# Pairing a minibinder with a thioesterase strand

An exposed β-strand poses a particular chemical problem. Its backbone offers hydrogen bonds to a partner strand, but water can make those bonds too, so recognition also depends on fitting the surrounding side chains. In the bacterial thioesterase considered here, these formed a mixed surface of nonpolar and charged groups, bordered by a helix.

Target sequence: MAFVSSFRHHVRSYELDPYGHVNNAVHMQWLEHGRSRLLQDKGFDFTNVEDRWGVRFVTASVKIDYKASLLLDDDVEVTTTVARFGRTSVTLQQQIVRRDPDGSRTLAGAGQCVIVFTDPTMTQPVPIPDGFKELYA

Starting sequence of the 86-residue minibinder: GSRPPGVTLEAFQFSHRGEAYVLFILYINGRAEFAAVVKASVVPSVYVPVDEVKRIPEARRLDVEEVRKYDEIDDVIEWVKEVIDQ

Predicted starting complex, target first:
């Protein structure tokens, strides 16, 4: 059973472009926050991960698909899951879903991110530390 | 229903000659429409919108017609390494 990190957000007027749609940059900010929440849900942040295991994270790749427009007062849920572990990397899958008042859900955005574990200089990939994968099993 | 927007942003970090770089590619309806490469030290955010990349003076814009010639991102990255060396 895969761990799912999530948070909810109500779209605010200052998040909109002049045509009344949520800015693409705002989508990216929500996804970045979701990745931080994935760590925070397990009691970690970027600082104490380094203190605990001597590693840092480098983003090797990101892909984001904008599926549907979001509007003022939309109620969204952002989810982040671990899709798979490699030797030195983790692939994350993220979604931005609009929750409609009638209970239906619309996929508004989708993201995939590959994070590489590195030494503190962020130049050498390192194996995923023992115990890290177990946080998300 | 209406089709969703056909916009995809991809970013790839790679190393070349001891330096880390990020390659950004924006696709509209599956076709590359903008591409740029920049040293990774200049772009610390995991996601950077295309408008922000366009405003980075250190970013090198790439010829999207060349990007479109390749089916695999690894081949694009190898071409970009050649561009960096020029």
């Amino acid at each position: 059973m895969a761990f799912v990190s999530s948070f909810r957000h109500h779209v605010r007027s200052y998040e909109l472009d002049p045509y009344g749609h949520v800015n693409n940059a705002v989508h990216m900010q929500w996804l970045e926050h979701g990745r931080s929440r994935l760590l925070q849900d397990k009691g970690f942040d970027f600082t104490n991960v380094e203190d605990r295991w001597g590693v840092r994270f480098v983003t090797a790749s990101v892909k984001i698909d904008y599926k549907a427009s979001l509007l003022l007062d939309d109620d969204v849920e952002v989810t982040t899951t671990v899709a798979r572990f490699g030797r030195t990397s983790v692939t994350l899958q993220q979604q931005i879903v609009r929750r409609d008042p009638d209970g239906s859900r619309t996929l508004a955005g989708a993201g995939q991110c590959v994070i590489v574990f590195t030494d503190p200089t962020m130049t050498q990939p390192v194996p995923i530390p023992d115990g890290f994968k177990e946080l998300y099993a | 229903g209406s089709r969703p927007p056909g916009v995809t942003l991809e970013a790839f970090q790679f190393s070349h000659r001891g330096e880390a770089y990020v390659l950004f590619i924006l696709y509209i309806n599956g076709r590359a429409e903008f591409a740029a490469v920049v040293k990774a030290s200049v772009v610390p955010s995991v996601y950077v919108p295309v408008d922000e990349v366009k405003r980075i003076p250190e970013a090198r814009r790439l010829d999207v017609e060349e990007v479109r010639k390749y089916d695999e991102i690894d081949d694009v990255i190898e071409w970009v390494k050649e561009v960096i060396d020029q």

Every structure and outcome below was computed by a prediction model, and none was measured in a laboratory.

At the start, binder residues V7, L9, A11 and Q13 made backbone hydrogen bonds with target Y66, I64, V62 and A60, respectively. A binder loop carrying V46, Y47 and P49 reached across the target's strand and helix. Each mutant was made from the best design so far, called the reference, and compared with it.

## The paired strand and its approach

For the P5Y mutant, binding was expected to stay about level with the reference, the starting design. Binder P5, in the loop before the first strand, had only grazed target Y66 and K67. Tyrosine rested against K67, while binder Y47 lost its contact with target M28. The gain and loss may have offset each other, and proline was retained.

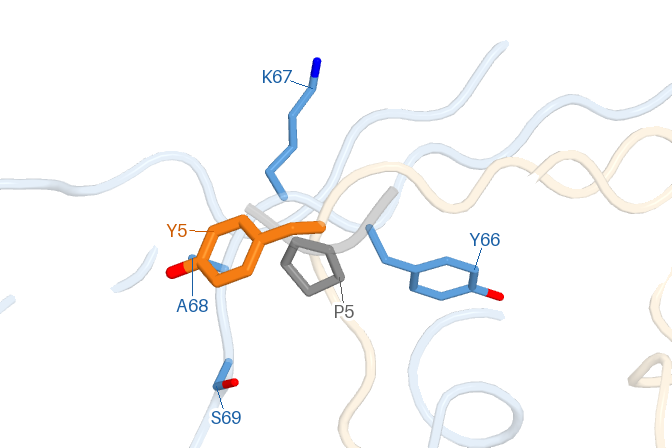
P5Y is shown near target Y66, K67, A68 and S69, with the old side chain gray, the new one orange and target residues blue. Throughout, dashed lines are the polar contacts of just the one model drawn; the text goes by what most predictions agree on, which may be fewer bonds.

In the model, L9Y+Q13L appeared to leave the binder far better at binding, and this mutant became the reference. Binder L9 had touched the side chain of target M28, whereas tyrosine also reached V62 and I64. Leucine at binder position 13 lay against target A60, as glutamine had, and both positions kept their backbone hydrogen bonds. Broader coverage of nonpolar surface by the ring was a plausible cause, but neither replacement was tested alone.

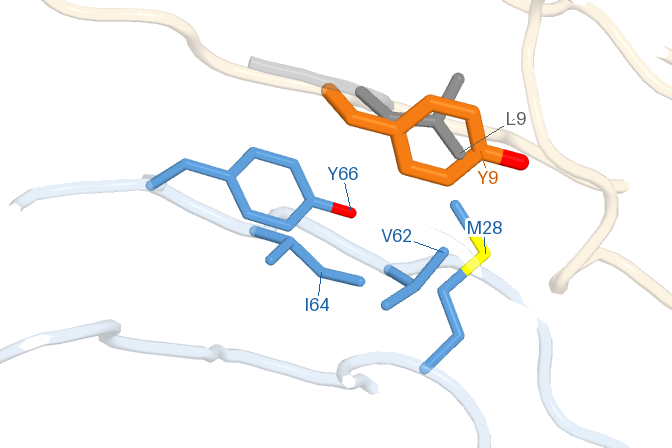
L9Y is shown with target M28, V62, I64 and Y66.

## The loop beside the target helix

Given V48I, the model expected diminished binding, so the replacement was set aside. Binder V48 lay at the margin of the interface, scarcely meeting target M28, and the larger isoleucine did no more. The contacts did not explain the decline.

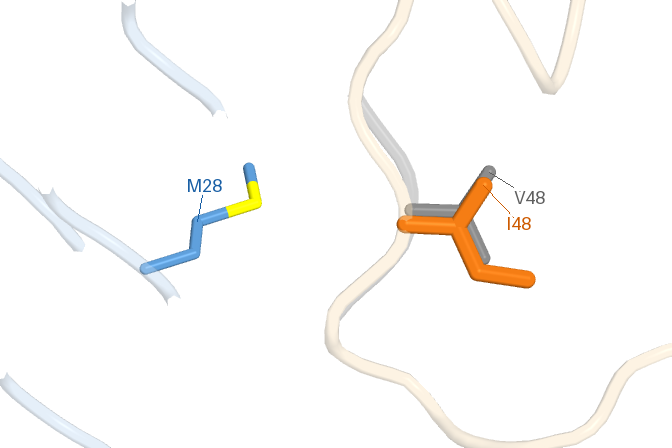
V48I is shown beside target M28.

For the V48R mutant, predicted affinity fell relative to the reference. Arginine, like valine, only brushed target M28. Since both a nonpolar and a charged replacement fared worse without altering contacts, valine may have suited the shape of the binder's own loop. It was kept.

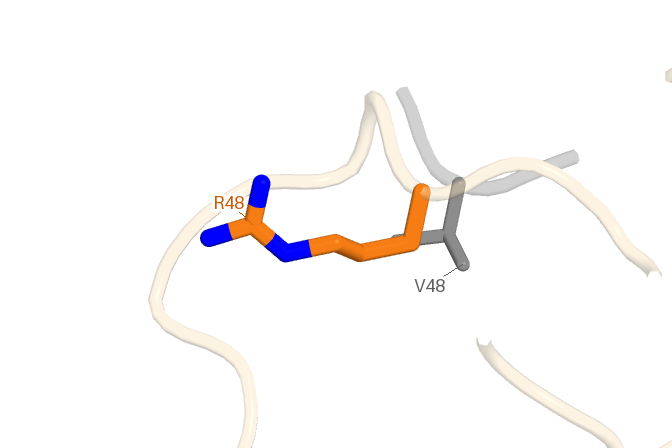
V48R is shown with no target residue near enough to be drawn.

Relative to the reference, E10D+P49L seemed in the model to strongly disfavor complex formation, and it was dropped. Binder E10 had lain along target K63, and binder P49 against target A25 and M28. The mutant could not be placed reliably, so its contacts were unknown. Aspartate shortens an acidic side chain and leucine removes proline's backbone constraint, and either might have been responsible.

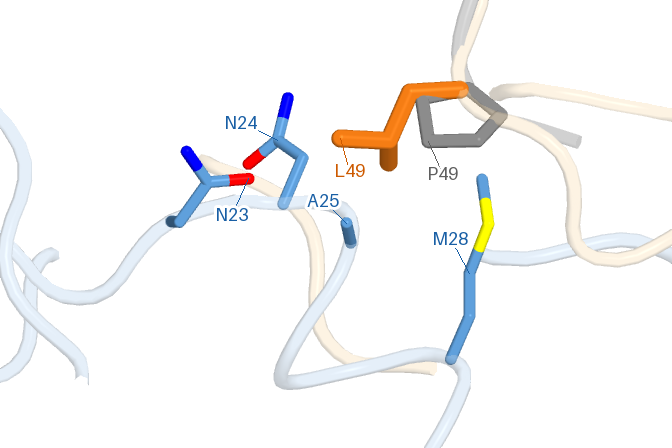
P49L is shown near target N23, N24, A25 and M28, with the mutant superimposed on the earlier design's pose.

## The two faces of the paired strand

With E10N+L13S, binding was expected to decrease sharply, and the reference stood. No trustworthy arrangement of the complex emerged. Asparagine removed the binder's negative charge beside target K63, while serine replaced the leucine against target A60 with a small polar group. Lost electrostatic attraction and lost nonpolar coverage were both reasonable explanations, and this pair could not separate them.

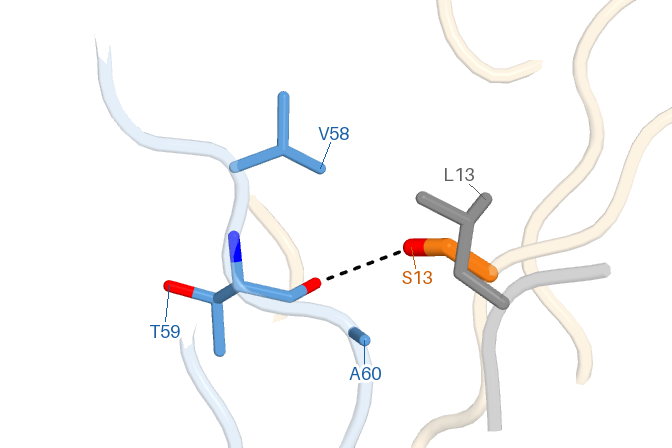
L13S is shown with target V58, T59 and A60.

In the model, F12W appeared to leave the binder worse at binding, and it was not kept. Binder F12 had rested against target S61, and tryptophan did the same. The larger ring system found no additional partner, although that alone did not account for a loss.

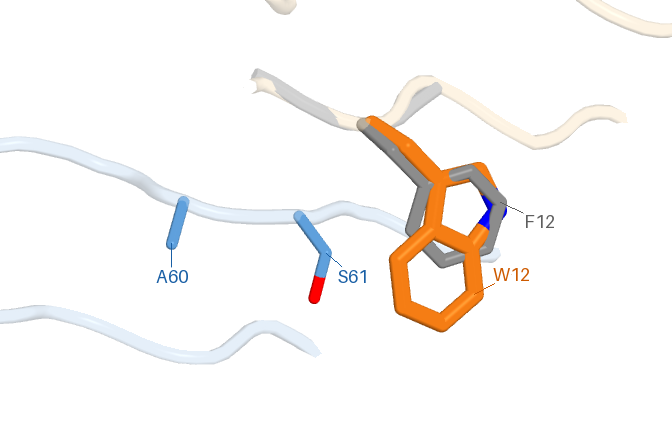
F12W is shown beside target A60 and S61.

Given T8N, the model expected greatly diminished binding. Binder T8 had touched target K63 and hydrogen-bonded to D65, whereas asparagine made only glancing contact with target I64 and D65. Elsewhere, binder F12 gained contact with target K63, and binder Y9 lost target V62. Threonine, which was retained, probably suited this place because its branched side chain favors a strand and holds a hydroxyl close to the backbone.

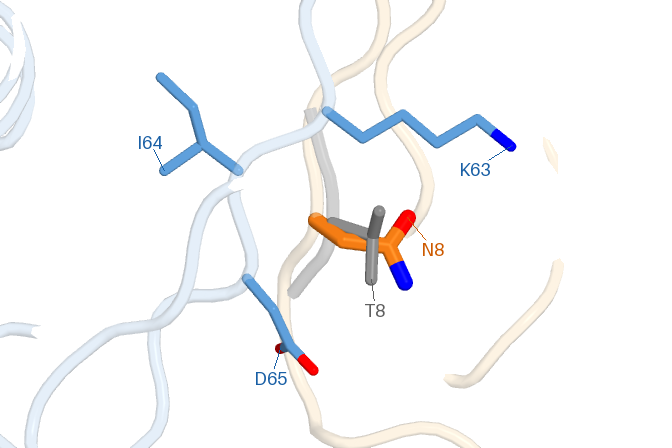
T8N is shown with target K63, I64 and D65.

For the Y9W mutant, computed affinity fell, and the reference was unchanged. Tryptophan preserved the backbone hydrogen bond to target I64 and the contact with M28, but gave up tyrosine's side-chain contacts with V62 and I64. A larger aromatic group thus engaged less of the patch, suggesting that shape mattered more than bulk.

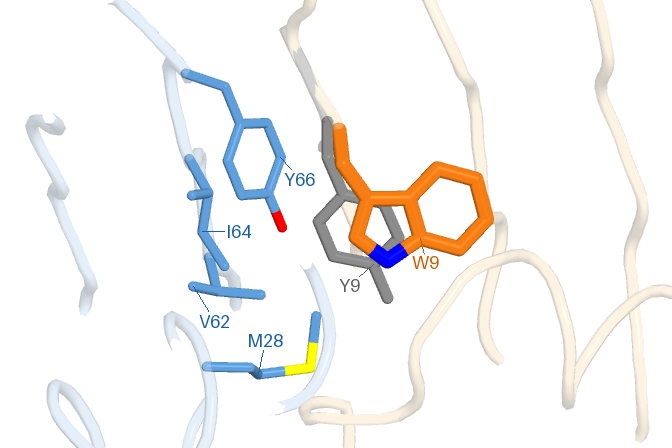
Y9W is shown with target M28, V62, I64 and Y66.

Relative to the reference, Y9K was predicted to strongly disfavor complex formation, and it was discarded. Tyrosine had covered target M28, V62 and I64, but the lysine mutant yielded no dependable binding geometry. The likely difficulty was the cost of taking a charged group out of water and setting it among nonpolar side chains.

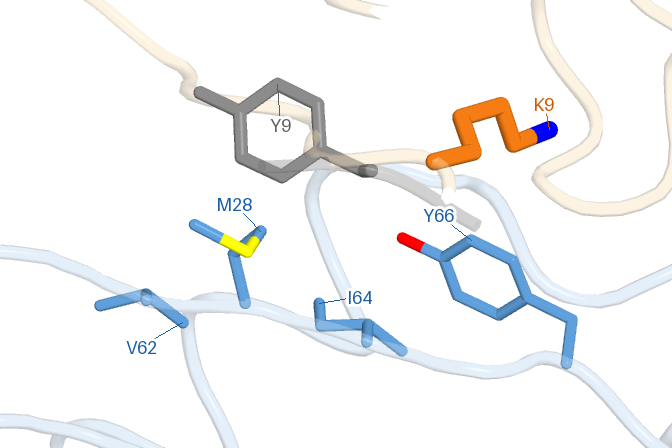
Y9K is shown among target M28, V62, I64 and Y66.

## Nonpolar surfaces of the helix and strand

Once P49F was introduced, binding was expected to decrease. Phenylalanine touched target A25 and M28, just as proline had, and binder Y47 even gained contact with target E32. The contacts therefore offered no clear explanation. Proline may have helped by restraining the binder loop, and it remained in place.

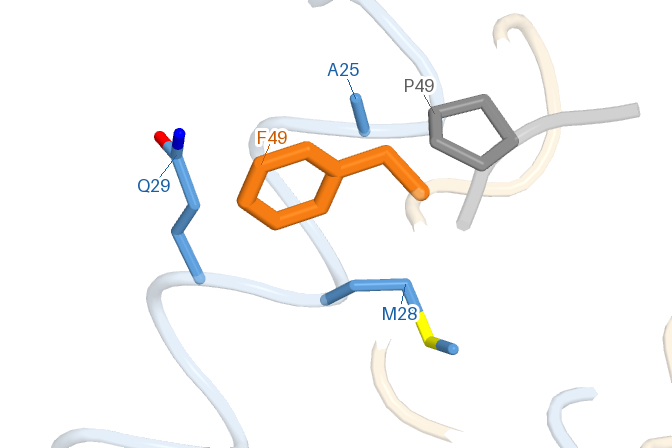
P49F is shown beside target A25, M28 and Q29.

In the model, V7L+E10D appeared to leave the binder far worse at binding, and neither replacement was kept. Binder V7 had lain against target Y66, and binder E10 against target K63, but the mutant's placement was too uncertain to assign contacts. E10D had now appeared in two poorly ranked pairs, which cast suspicion on the shorter acid without excluding a clash from leucine.

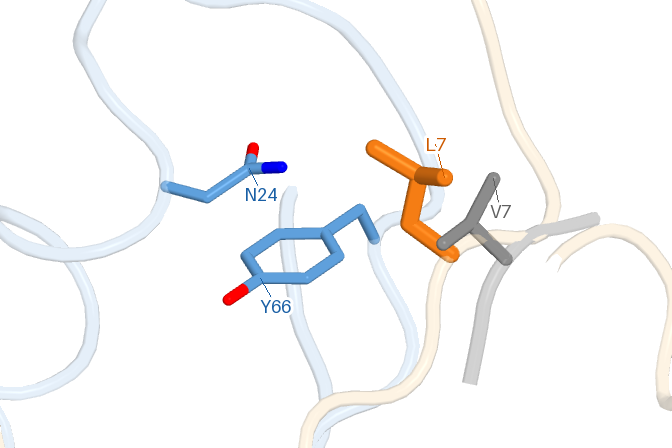
V7L is shown with target N24 and Y66.

Given Y9M, the model expected greatly diminished binding, so tyrosine stayed. Methionine kept the contact with target M28 and the backbone bond to I64, but its side chain missed V62 and I64. Binder Y47 also ceased to lie against target R35. Taken with leucine, tryptophan and lysine, this suggested that binder position 9 benefited from tyrosine's particular shape or chemistry, beyond simple hydrophobicity.

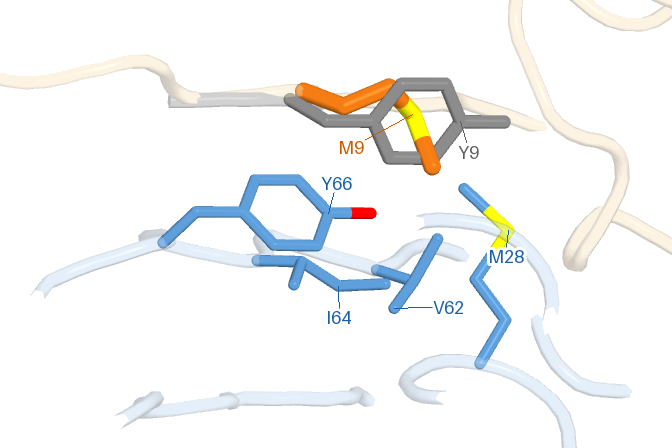
Y9M is shown near target M28, V62, I64 and Y66.

## The amino terminus and the loop across the target strand

For the V7A mutant, predicted affinity rose, and it became the reference. Alanine preserved both the backbone hydrogen bond and the side-chain contact with target Y66. Meanwhile, binder G1 gained a backbone hydrogen bond with target N24, and binder S2 gained hydrogen bonds to target D17. The smaller side chain may have made room for the amino terminus to settle onto the target.

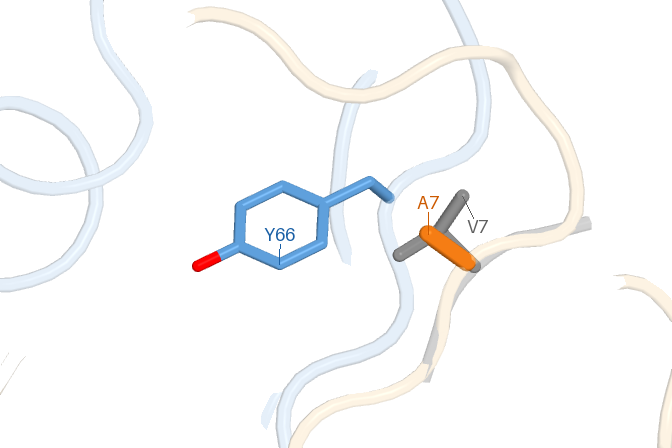
V7A is shown beside target Y66.

Relative to this reference, T8K+Y47F seemed in the model to strongly disfavor complex formation, and it was rejected. Its bound position could not be established. Binder T8 had hydrogen-bonded to target D65, while binder Y47 had touched target M28, R35, T59 and V62 and hydrogen-bonded to R35. The replacements removed both hydroxyls and introduced a positive charge near target K63. Any of these changes could have contributed.

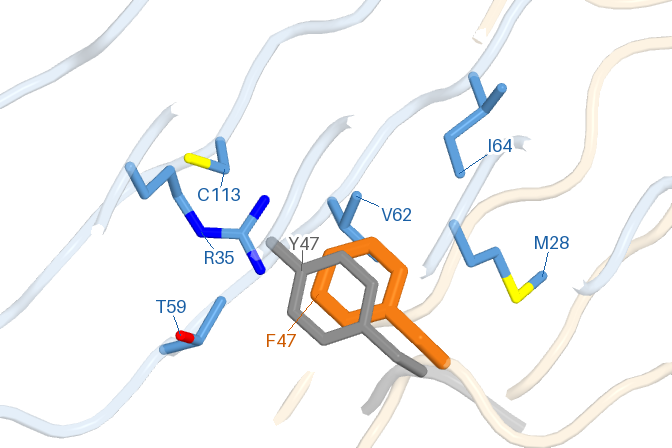
Y47F is shown with target M28, R35, T59, V62, I64 and C113, with the mutant superimposed on the earlier design's pose.

With R3L, binding was expected to increase, and the replacement was carried forward. Leucine in the binder's amino-terminal loop met target N24 and Y66, as arginine had. A compact nonpolar group may have covered the target's aromatic ring at a lower cost in lost hydration. Binder Y9, however, lost its side-chain contacts with target V62 and I64, so those contacts were evidently not indispensable, and the contacts alone did not explain the gain.

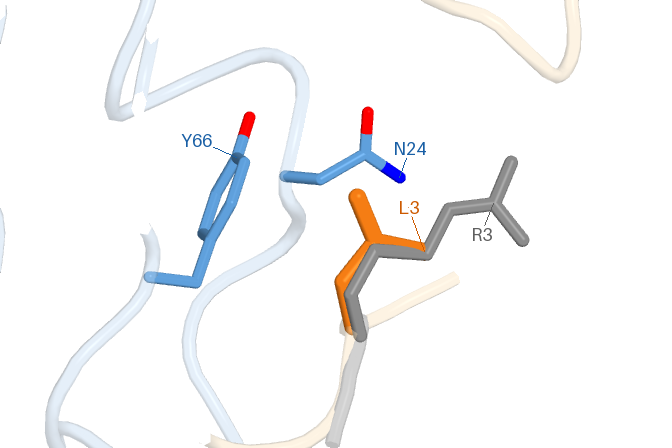
R3L is shown with target N24 and Y66.

In the model, Y47N appeared to leave the binder better at binding, and this mutant became the reference. In the preceding reference, binder Y47 had rested against target M28, E32 and T59, without its earlier hydrogen bond to R35. Asparagine gave up those contacts and formed a hydrogen bond to target R35, while binder V46 gained contact with target S61. A small amide may have met the arginine more comfortably than a bulky ring could.

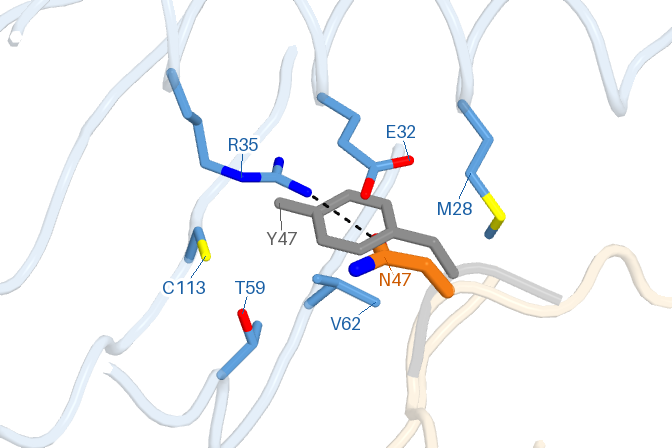
Y47N is shown with target M28, E32, R35, T59, V62 and C113.

Given L3F, the model expected essentially unaltered binding, and leucine was retained. Phenylalanine touched the same target residues, N24 and Y66. This position seemed to accept either nonpolar side chain, with no evident benefit from a second aromatic ring beside the target's tyrosine.

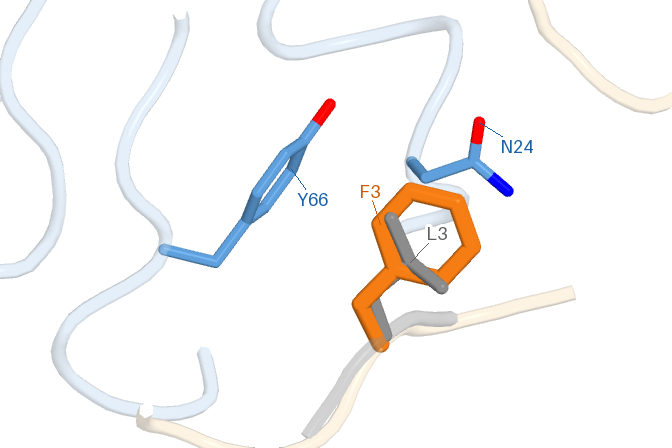
L3F is shown beside target N24 and Y66.

## The interface as a whole

The best design carried R3L+V7A+L9Y+Q13L+Y47N. It ranked far above the start in predicted binding, and its interface was modelled with confidence.

Final sequence: GSLPPGATYEAFLFSHRGEAYVLFILYINGRAEFAAVVKASVVPSVNVPVDEVKRIPEARRLDVEEVRKYDEIDDVIEWVKEVIDQ

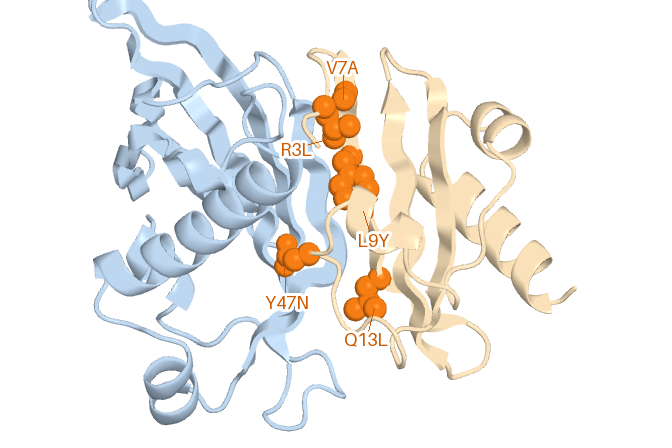
The final complex is shown with the target pale blue, the binder pale orange and the side chains that differ from the start as orange spheres.

The predictions favored a binder strand paired with the target backbone from A60 to Y66. On one face, they preferred alanine to valine at binder position 7, and tyrosine to tryptophan, methionine or lysine at position 9. Leucine at 13 accompanied a large gain, although its share was unresolved. On the other face, they favored threonine at 8, bonded to target D65, and phenylalanine at 12. Keeping glutamate at 10 beside target K63 appeared prudent, since every mutant that replaced it fared far worse, though each also carried another replacement.

Around the strand, the predictions favored a nonpolar side chain at binder position 3, against target N24 and Y66, and an amino terminus able to reach target D17 and N24. In the binder loop, they favored a small hydrogen-bonding partner for target R35 at position 47, followed by valine and proline. The changes to avoid were a positive charge at binder position 9, loss of threonine at 8, and added bulk at 12, 48 or 49, where larger side chains found no new partners.